The target is the Aste57867_9441 protein of Aphanomyces stellatus, possibly a single domain of it: MSHEVGTFLWAAPEVLKGGKLTVAADIYSFGMLLSELDTHQVPFDGLLTDFGDVMVPMAIVMKVMQGTLRVMPSKECPPPIASLLEACTQFEPSKRPTAAQVLASLTQVAATWGGSE

The starting design is a 92-residue minibinder: EDEDEDEDERIERRASRAFRRFLARHLRALRDGTPEEVDEYEDEDEELDEDVEEVAELVEALLLLLFSERLSPEQRRRLVARIRRALARLRR

Here is the predicted structure of the unmutated complex.
């Protein structure tokens, strides 16, 4: 019995394909963490097939590996976080923000809250 | 080079490394479902470990502020103070 199912939901597509753990892969997983905080659920929780059945984890993993499934921010997600979440979870590793860019984005949001008050 | 080295660039390099370790710790803990020994990181620098904690506090406080719409004004001010303190520590 494979036990990787519980951890694959946060793993970048290229890591699922056997690629190296890189900063870009870590950024993707951070985006998945943002999604978890936004929805209060594990990634893709309750996702249904076209037939109305709950999608099994291996099907989710395969779609992520193929680039045909990605998380979406909720309608309640604050826009700067929604943008960051979408940027971090891009399929292509080279299109994701760097760690410095992610921190800069979070710092700017924090400065708006901390500096404007 | 100390005249043109931007303090912001130094902070970003430190924070980038700390942020990566933060992600690695959270991903490994989430992956295994156990309090995994996330000491598999390559750096032995104690200062880097402190940076990881500061980034984690910053991210947690920011996300609570952004996602918790029922915070009282006092709670919001306390989270803002946490964020400012974490930012100041990262600038050291």
């Amino acid at each position: 019995m494979s036990h990787e199912v519980g951890t694959f939901l946060w793993a970048a597509p290229e890591v699922l394909k056997g690629g190296k753990l890189t900063v870009a892969a870590d950024i993707y997983s951070f985006g998945m963490l943002l999604s978890e905080l936004d929805t209060h659920q594990v990634p893709f929780d309750g996702l249904l097939t076209d037939f109305g059945d709950v999608m099994v984890p291996m099907a989710i993993v395969m779609k992520v590996m193929q680039g045909t499934l990605r998380v979406m921010p909720s309608k309640e997600c604050p826009p700067p976080i929604a943008s960051l979440l979408e940027a971090c979870t891009q399929f292509e590793p080279s299109k994701r923000p760097t760690a410095a860019q992610v921190l800069a984005s979070l710092t700017q949001v924090a400065a708006t809250w901390g500096g404007s008050e | 080079e100390d005249e043109d080295e931007d303090e912001d660039e130094r902070i970003e390099r430190r924070a980038s490394r700390a942020f990566r370790r933060f992600l690695a710790r959270h991903l490994r803990a989430l992956r295994d479902g156990t309090p995994e020994e996330v000491d598999e990181y390559e750096d032995e620098d104690e200062e880097l470990d402190e940076d990881v904690e500061e980034v984690a506090e910053l991210v947690e406080a920011l996300l609570l502020l952004l996602f918790s719409e029922r915070l009282s004004p006092e709670q919001r001010r306390r989270l803002v103070a946490r964020i400012r303190r974490a930012l100041a520590r990262l600038r050291r």

The site is mostly helical. One stretch of the target offers hydrophobic Val23, Phe30, Leu33 and Leu37 among acidic Asp26, Glu36 and Asp38, and another runs from Ala99 through Leu103 and Leu106 to Trp113. Nothing here has been made or tested: all structures and binding effects are computed. Each design is built on the best so far, the baseline, and compared with it.

Design 1 makes the swap V59L in the binder's second helix. The start has no reliable placement on the target, so Val59 has no known partners. The swap is computed to be unfavorable and is dropped. The variant also lacks a dependable pose, so contacts cannot say why.

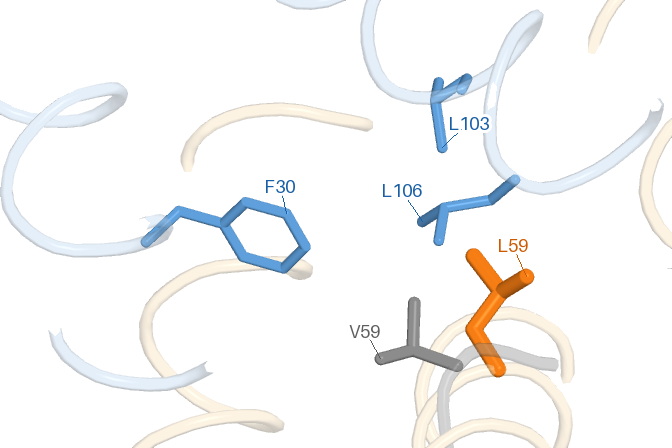
V59L near target Phe30, Leu103 and Leu106, with the old side chain gray, the new one orange and target residues blue. Throughout, dashed lines are the polar contacts of just the one model drawn; the discussion ignores those that don't recur across predictions.

Design 2 tries F19L in the first helix, where Phe19 likewise has no established contacts. This is predicted to be advantageous and becomes the baseline. The binder now takes a defined position, with Leu19 against target Phe30. A smaller, flexible hydrophobic side chain may fit where a rigid ring does not.

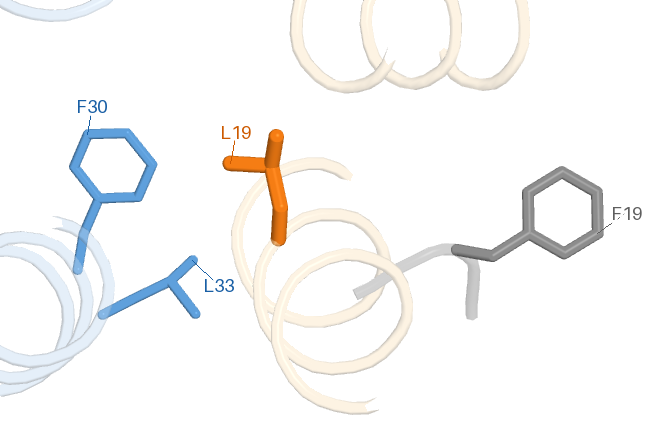
F19L with target Phe30 and Leu33, the old binder overlaid on the new pose.

Design 3 is R14A+L30A+L66F. Binder Arg14 has no steady partner, Leu30 rests on target Ala99 and Ala100, and Leu66 meets target Ile81 and Trp113. The set is expected to hurt and is discarded. The pose becomes uncertain, perhaps because one hydrophobic contact is trimmed while another is crowded.

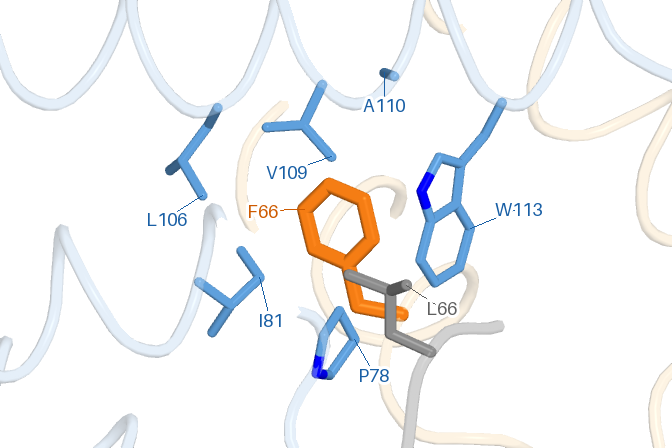
L66F among target Ile81, Val109 and Trp113.

Design 4 combines A15R+H26E+L30E+E36D. Binder Ala15 touches target Leu33, His26 lies against target Val23 and Ala99 while hydrogen-bonding to Asp26, and Leu30 covers target Ala99 and Ala100. The binder's own Glu36, in a loop, has no steady contact. The combination is predicted to be severely damaging and is set aside. No reliable pose remains. Glu26 could repel target Asp26, and Arg15 and Glu30 bring charge to nonpolar surfaces, though no single swap can be blamed.

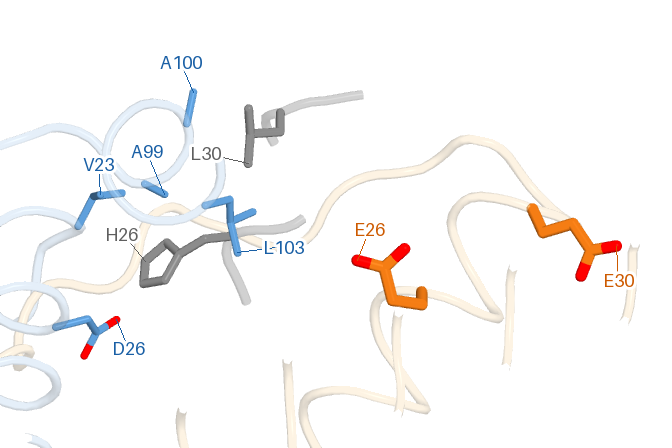
H26E+L30E overlaid on the earlier pose, by target Val23, Asp26, Ala99 and Ala100.

Design 5 is I11H, replacing an isoleucine that leans on target Glu36. It is computed to be strongly unfavorable, so the baseline stands. The binder loses its defined placement, which the old contact alone does not explain.

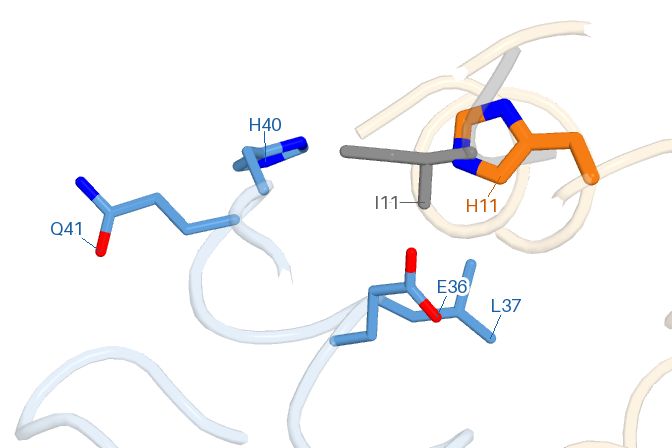
I11H overlaid on the earlier pose, near target Glu36, His40 and Gln41.

Design 6 is I11H+A15V+E36D+L87R. Binder Ile11 and Ala15 touch target Glu36 and Leu33 respectively, the loop's Glu36 is free, and third-helix Leu87 grazes target Thr107, Ala110 and Ala111. Together the swaps are expected to help, and all are kept. The pose shifts: His11 hydrogen-bonds to target Glu36 and lies against His40 and Gln41, while Val15 meets target Glu36 and Leu37. Binder Asp36 brushes target Val23, and Arg87 hydrogen-bonds to the backbone of target Trp113. Binder Leu27 gains target Leu103, though the second helix gives up some packing. Since I11H alone is predicted to hurt, its value seems to depend on the accompanying swaps.

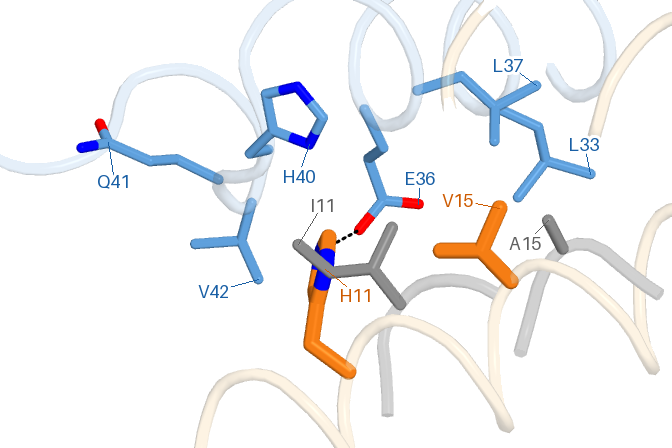
I11H+A15V with target Leu33, Glu36, Leu37, His40 and Gln41.

Design 7 returns to V59L, with Val59 now resting on target Leu106. The swap is predicted to be tolerated, without gain, and is not adopted. Leu59 keeps the same partner, while binder Leu58 and Arg87 lose target Ala110 and Ala111. The extra carbon apparently adds nothing useful.

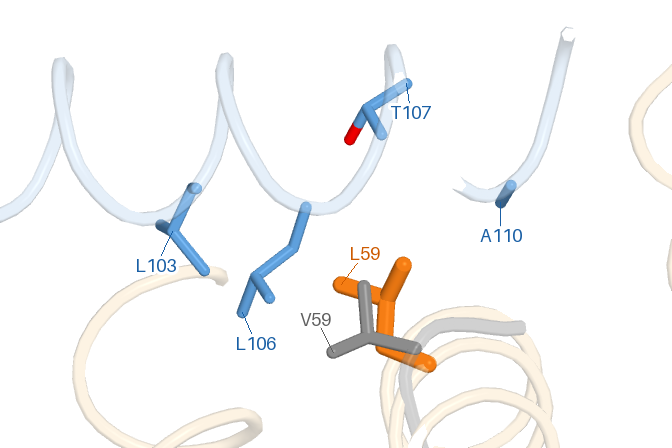
V59L beside target Leu103, Leu106 and Ala110.

Design 8 brings A18R+L23F+L65G. Binder Ala18 touches target Leu33, Leu23 only just reaches target Leu103, and Leu65 lies on target Trp113. The result is computed to be favorable, giving a new baseline. Phe23 spans target Phe30, Leu103 and Leu106, Arg18 keeps Leu33, and Gly65 has no steady contact. The pose shifts again, with binder Leu64 reaching target Leu37 and Leu66 reaching Val109 as some other second-helix contacts lapse. The ring plausibly fills space that leucine left open, but its share of the gain is not isolated.

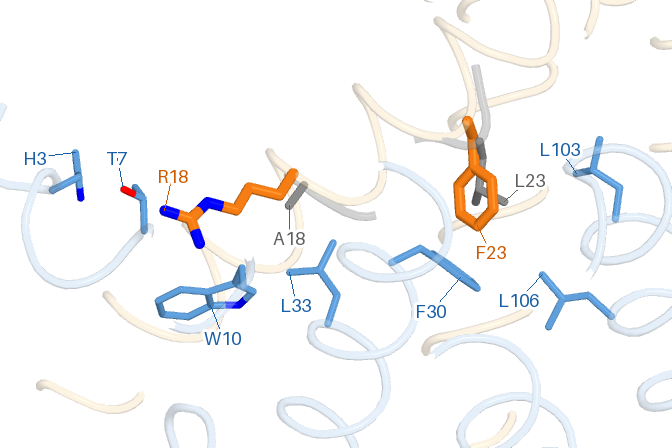
L23F+A18R with target Trp10, Phe30, Leu33, Leu103 and Leu106.

Design 9 makes H26R. Binder His26 sits against target Val23 and Ala99 and hydrogen-bonds to Asp26. The swap is expected to hurt badly and is rejected. The model no longer places the binder reliably, although arginine's charge complements aspartate. With glutamate also appearing in an unfavorable design, the likely need is for histidine's compact ring, which can pack and hydrogen-bond at once.

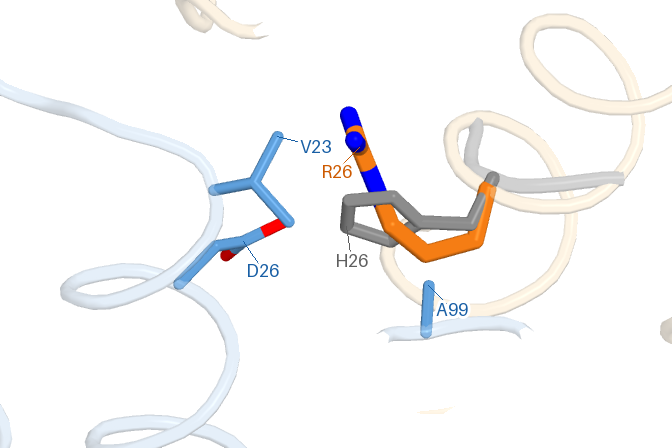
H26R near target Val23, Asp26 and Ala99.

Design 10 is R14M+F67Y+R76Y. Binder Arg14 has no steady partner, Phe67 nestles among target Leu37, Asp38, Cys77, Pro78 and Ile81, and Arg76 hydrogen-bonds to the backbone of target Trp113. These swaps are predicted to be highly damaging, and none is kept. Tyr67 loses Cys77 and Pro78, Tyr76 trades the hydrogen bond for packing on Trp113, and Met14 finds no partner. New contacts elsewhere, including a salt bridge from binder Glu37 to target Lys20, do not compensate. The pocket around position 67 may lack room for a hydroxyl.

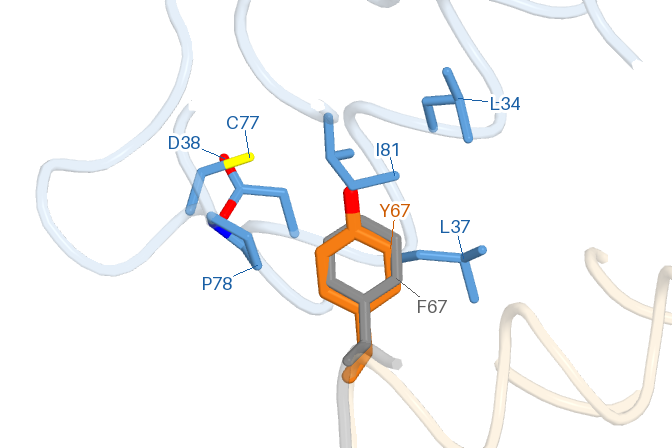
F67Y among target Leu37, Asp38, Cys77, Pro78 and Ile81.

Design 11 joins L19R+F22W+L64V. Binder Leu19 contacts target Phe30, Leu33 and Leu37, Phe22 contacts target Asp26, Ile27 and Phe30, and Leu64 touches target Leu37. The outcome is computed to be very unfavorable, leaving the baseline in place. No dependable pose emerges. Burying arginine among hydrophobic residues is a likely cost, and the bulkier Trp22 or shorter Val64 may add to it.

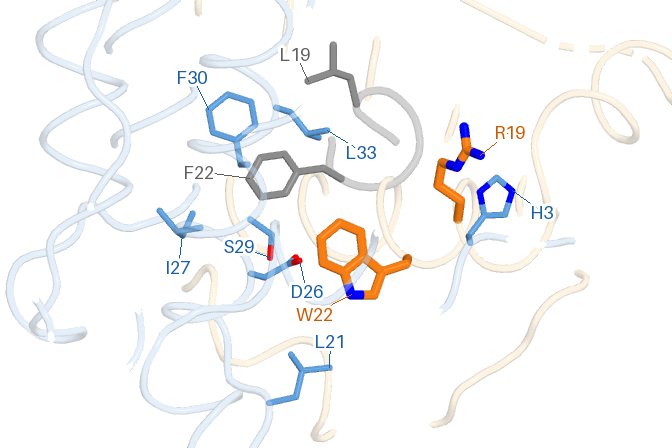
F22W+L19R overlaid on the earlier pose, by target Asp26, Ile27, Phe30 and Leu33.

Design 12 is L19Y+P73R, changing the same leucine and a third-helix proline that touches target Gly115. The pair is predicted to be heavily damaging and is dropped. Placement is again uncertain. Tyrosine may be too bulky at 19, as the original phenylalanine seems to be, though P73R could also contribute.

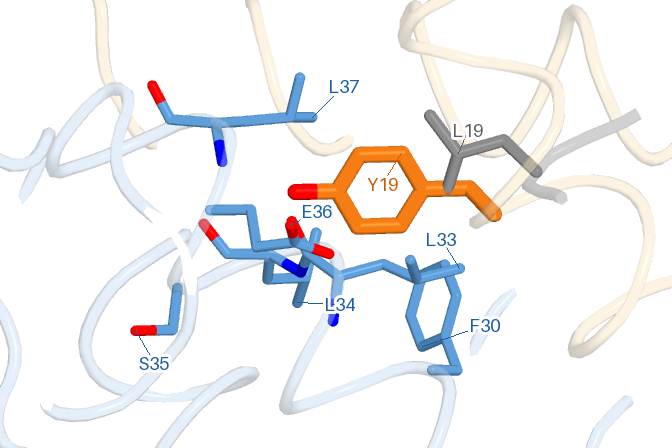
L19Y overlaid on the earlier pose, among target Phe30, Leu33 and Leu37.

Design 13 makes L19A alone, shortening the side chain that meets target Phe30, Leu33 and Leu37. It is expected to hurt greatly, so leucine stays. Ala19 retains only Phe30, and although some packing appears elsewhere, binder His11 loses its hydrogen bond to target Glu36. Position 19 appears to need enough hydrophobic volume to fill the patch without an aromatic ring's bulk.

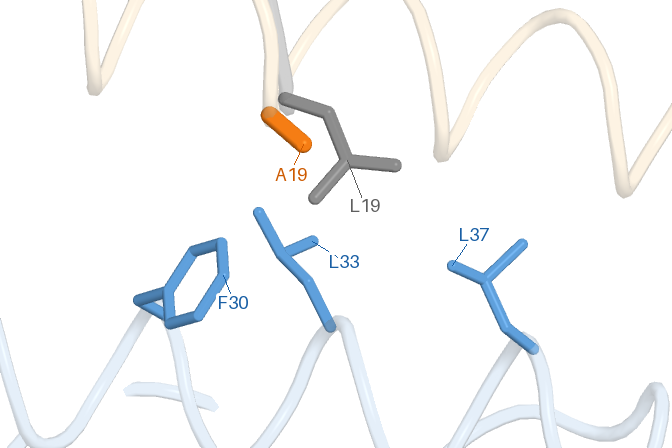
L19A with target Phe30, Leu33 and Leu37.

Design 14 is R17K+F67W+R87K. Binder Arg17 has no steady contact, Phe67 occupies its pocket between target Leu37 and Pro78, and Arg87 now skims target Leu103. The set is computed to be strongly unfavorable and is not retained. Trp67 touches Leu37 and hydrogen-bonds to its backbone but loses the rest of the pocket. Lys17 stays free, Lys87 rests on Leu103, and binder Arg76 loses its hydrogen bond to target Trp113. As with tyrosine, a larger ring at 67 probably fits poorly, though neither is tested alone.

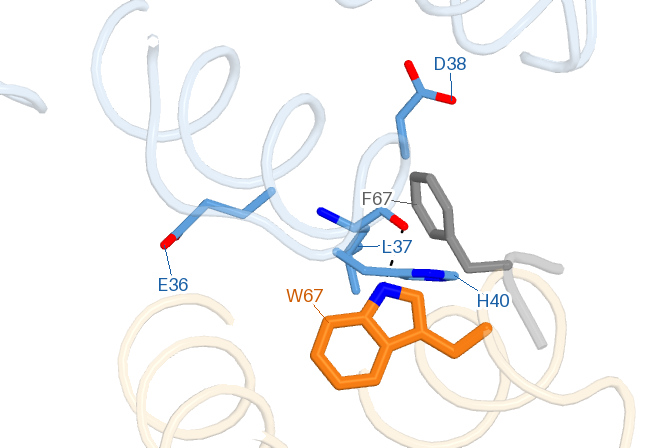
F67W near target Glu36, Leu37, Asp38 and His40, the old binder overlaid on the new pose.

Design 15 pairs E60T+L62M. Binder Glu60 has no steady partner, and Leu62 touches target Ala110. The pair is predicted to be advantageous and becomes the baseline. Thr60 remains uninvolved, while Met62 extends across target Leu106, Ala110 and Trp113. Binder Leu71, Arg76 and Leu79 also close on Trp113, as Leu63 and Leu64 let go of target Leu37. Methionine's flexible reach may suit this surface, although Thr60 could matter indirectly.

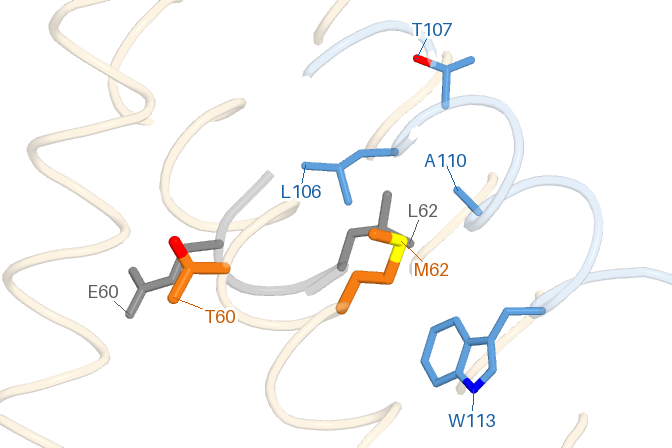
L62M+E60T with target Leu106, Thr107, Ala110 and Trp113.

Design 16 tries D36Y, where the binder's Asp36 only brushes target Val23. The swap is computed to be about neutral, and aspartate stays. Tyr36 makes the same glancing contact, while binder Val38 loses Val23. This loop position seems too peripheral for a ring to add much.

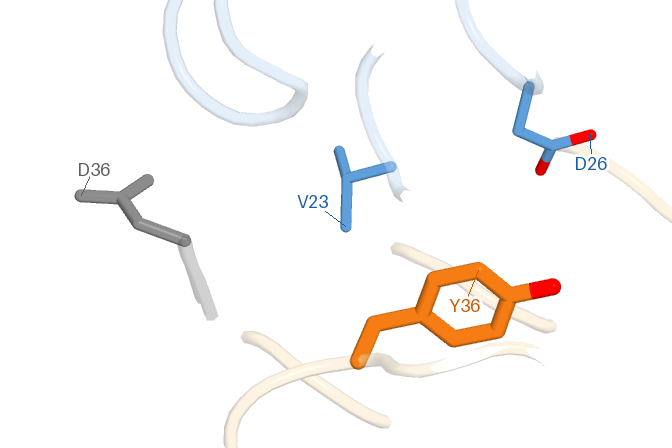
D36Y near target Val23 and Asp26, the old binder overlaid on the new pose.

The best overall is design 15, with a confidently modelled interface and far better predicted binding than the start. It carries I11H+A15V+A18R+F19L+L23F+E36D+E60T+L62M+L65G+L87R: EDEDEDEDERHERRVSRRLRRFFARHLRALRDGTPDEVDEYEDEDEELDEDVEEVAELVTAMLLGLFSERLSPEQRRRLVARIRRARARLRR

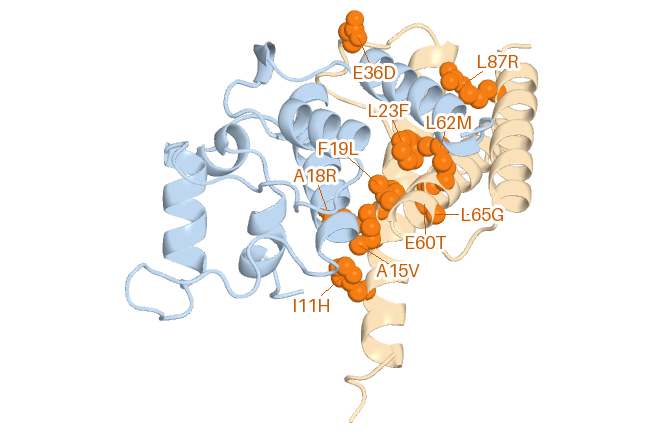
The final complex, with the target pale blue, the binder pale orange and side chains changed from the start as orange spheres.

The predictions favor a closely fitted hydrophobic core on the binder's first helix. Leu19 covers target Phe30, Leu33 and Leu37, with Phe22 and Phe23 also meeting Phe30, and Phe23, Leu27 and Leu30 covering the stretch from target Ala100 to Leu106. Polar partners belong at either end: binder His26 and Arg25 for target Asp26, and His11 and Arg14 for target Glu36, with His11 favored only alongside other swaps.

On the second helix, the predictions favor phenylalanine at 67 for the pocket between target Leu37 and Pro78. They also favor surrounding target Trp113 with flexible, nonpolar chains, supplied by binder Met62 and Leu66 with support from Leu71, Leu79 and Val80.

They argue most clearly against shrinking binder Leu19 or replacing His26 with arginine. Less directly, they warn against aromatic rings at 19, larger rings at 67 and charge on the hydrophobic contacts at 19 and 30. Extra bulk at 36 or 59 brings no predicted gain.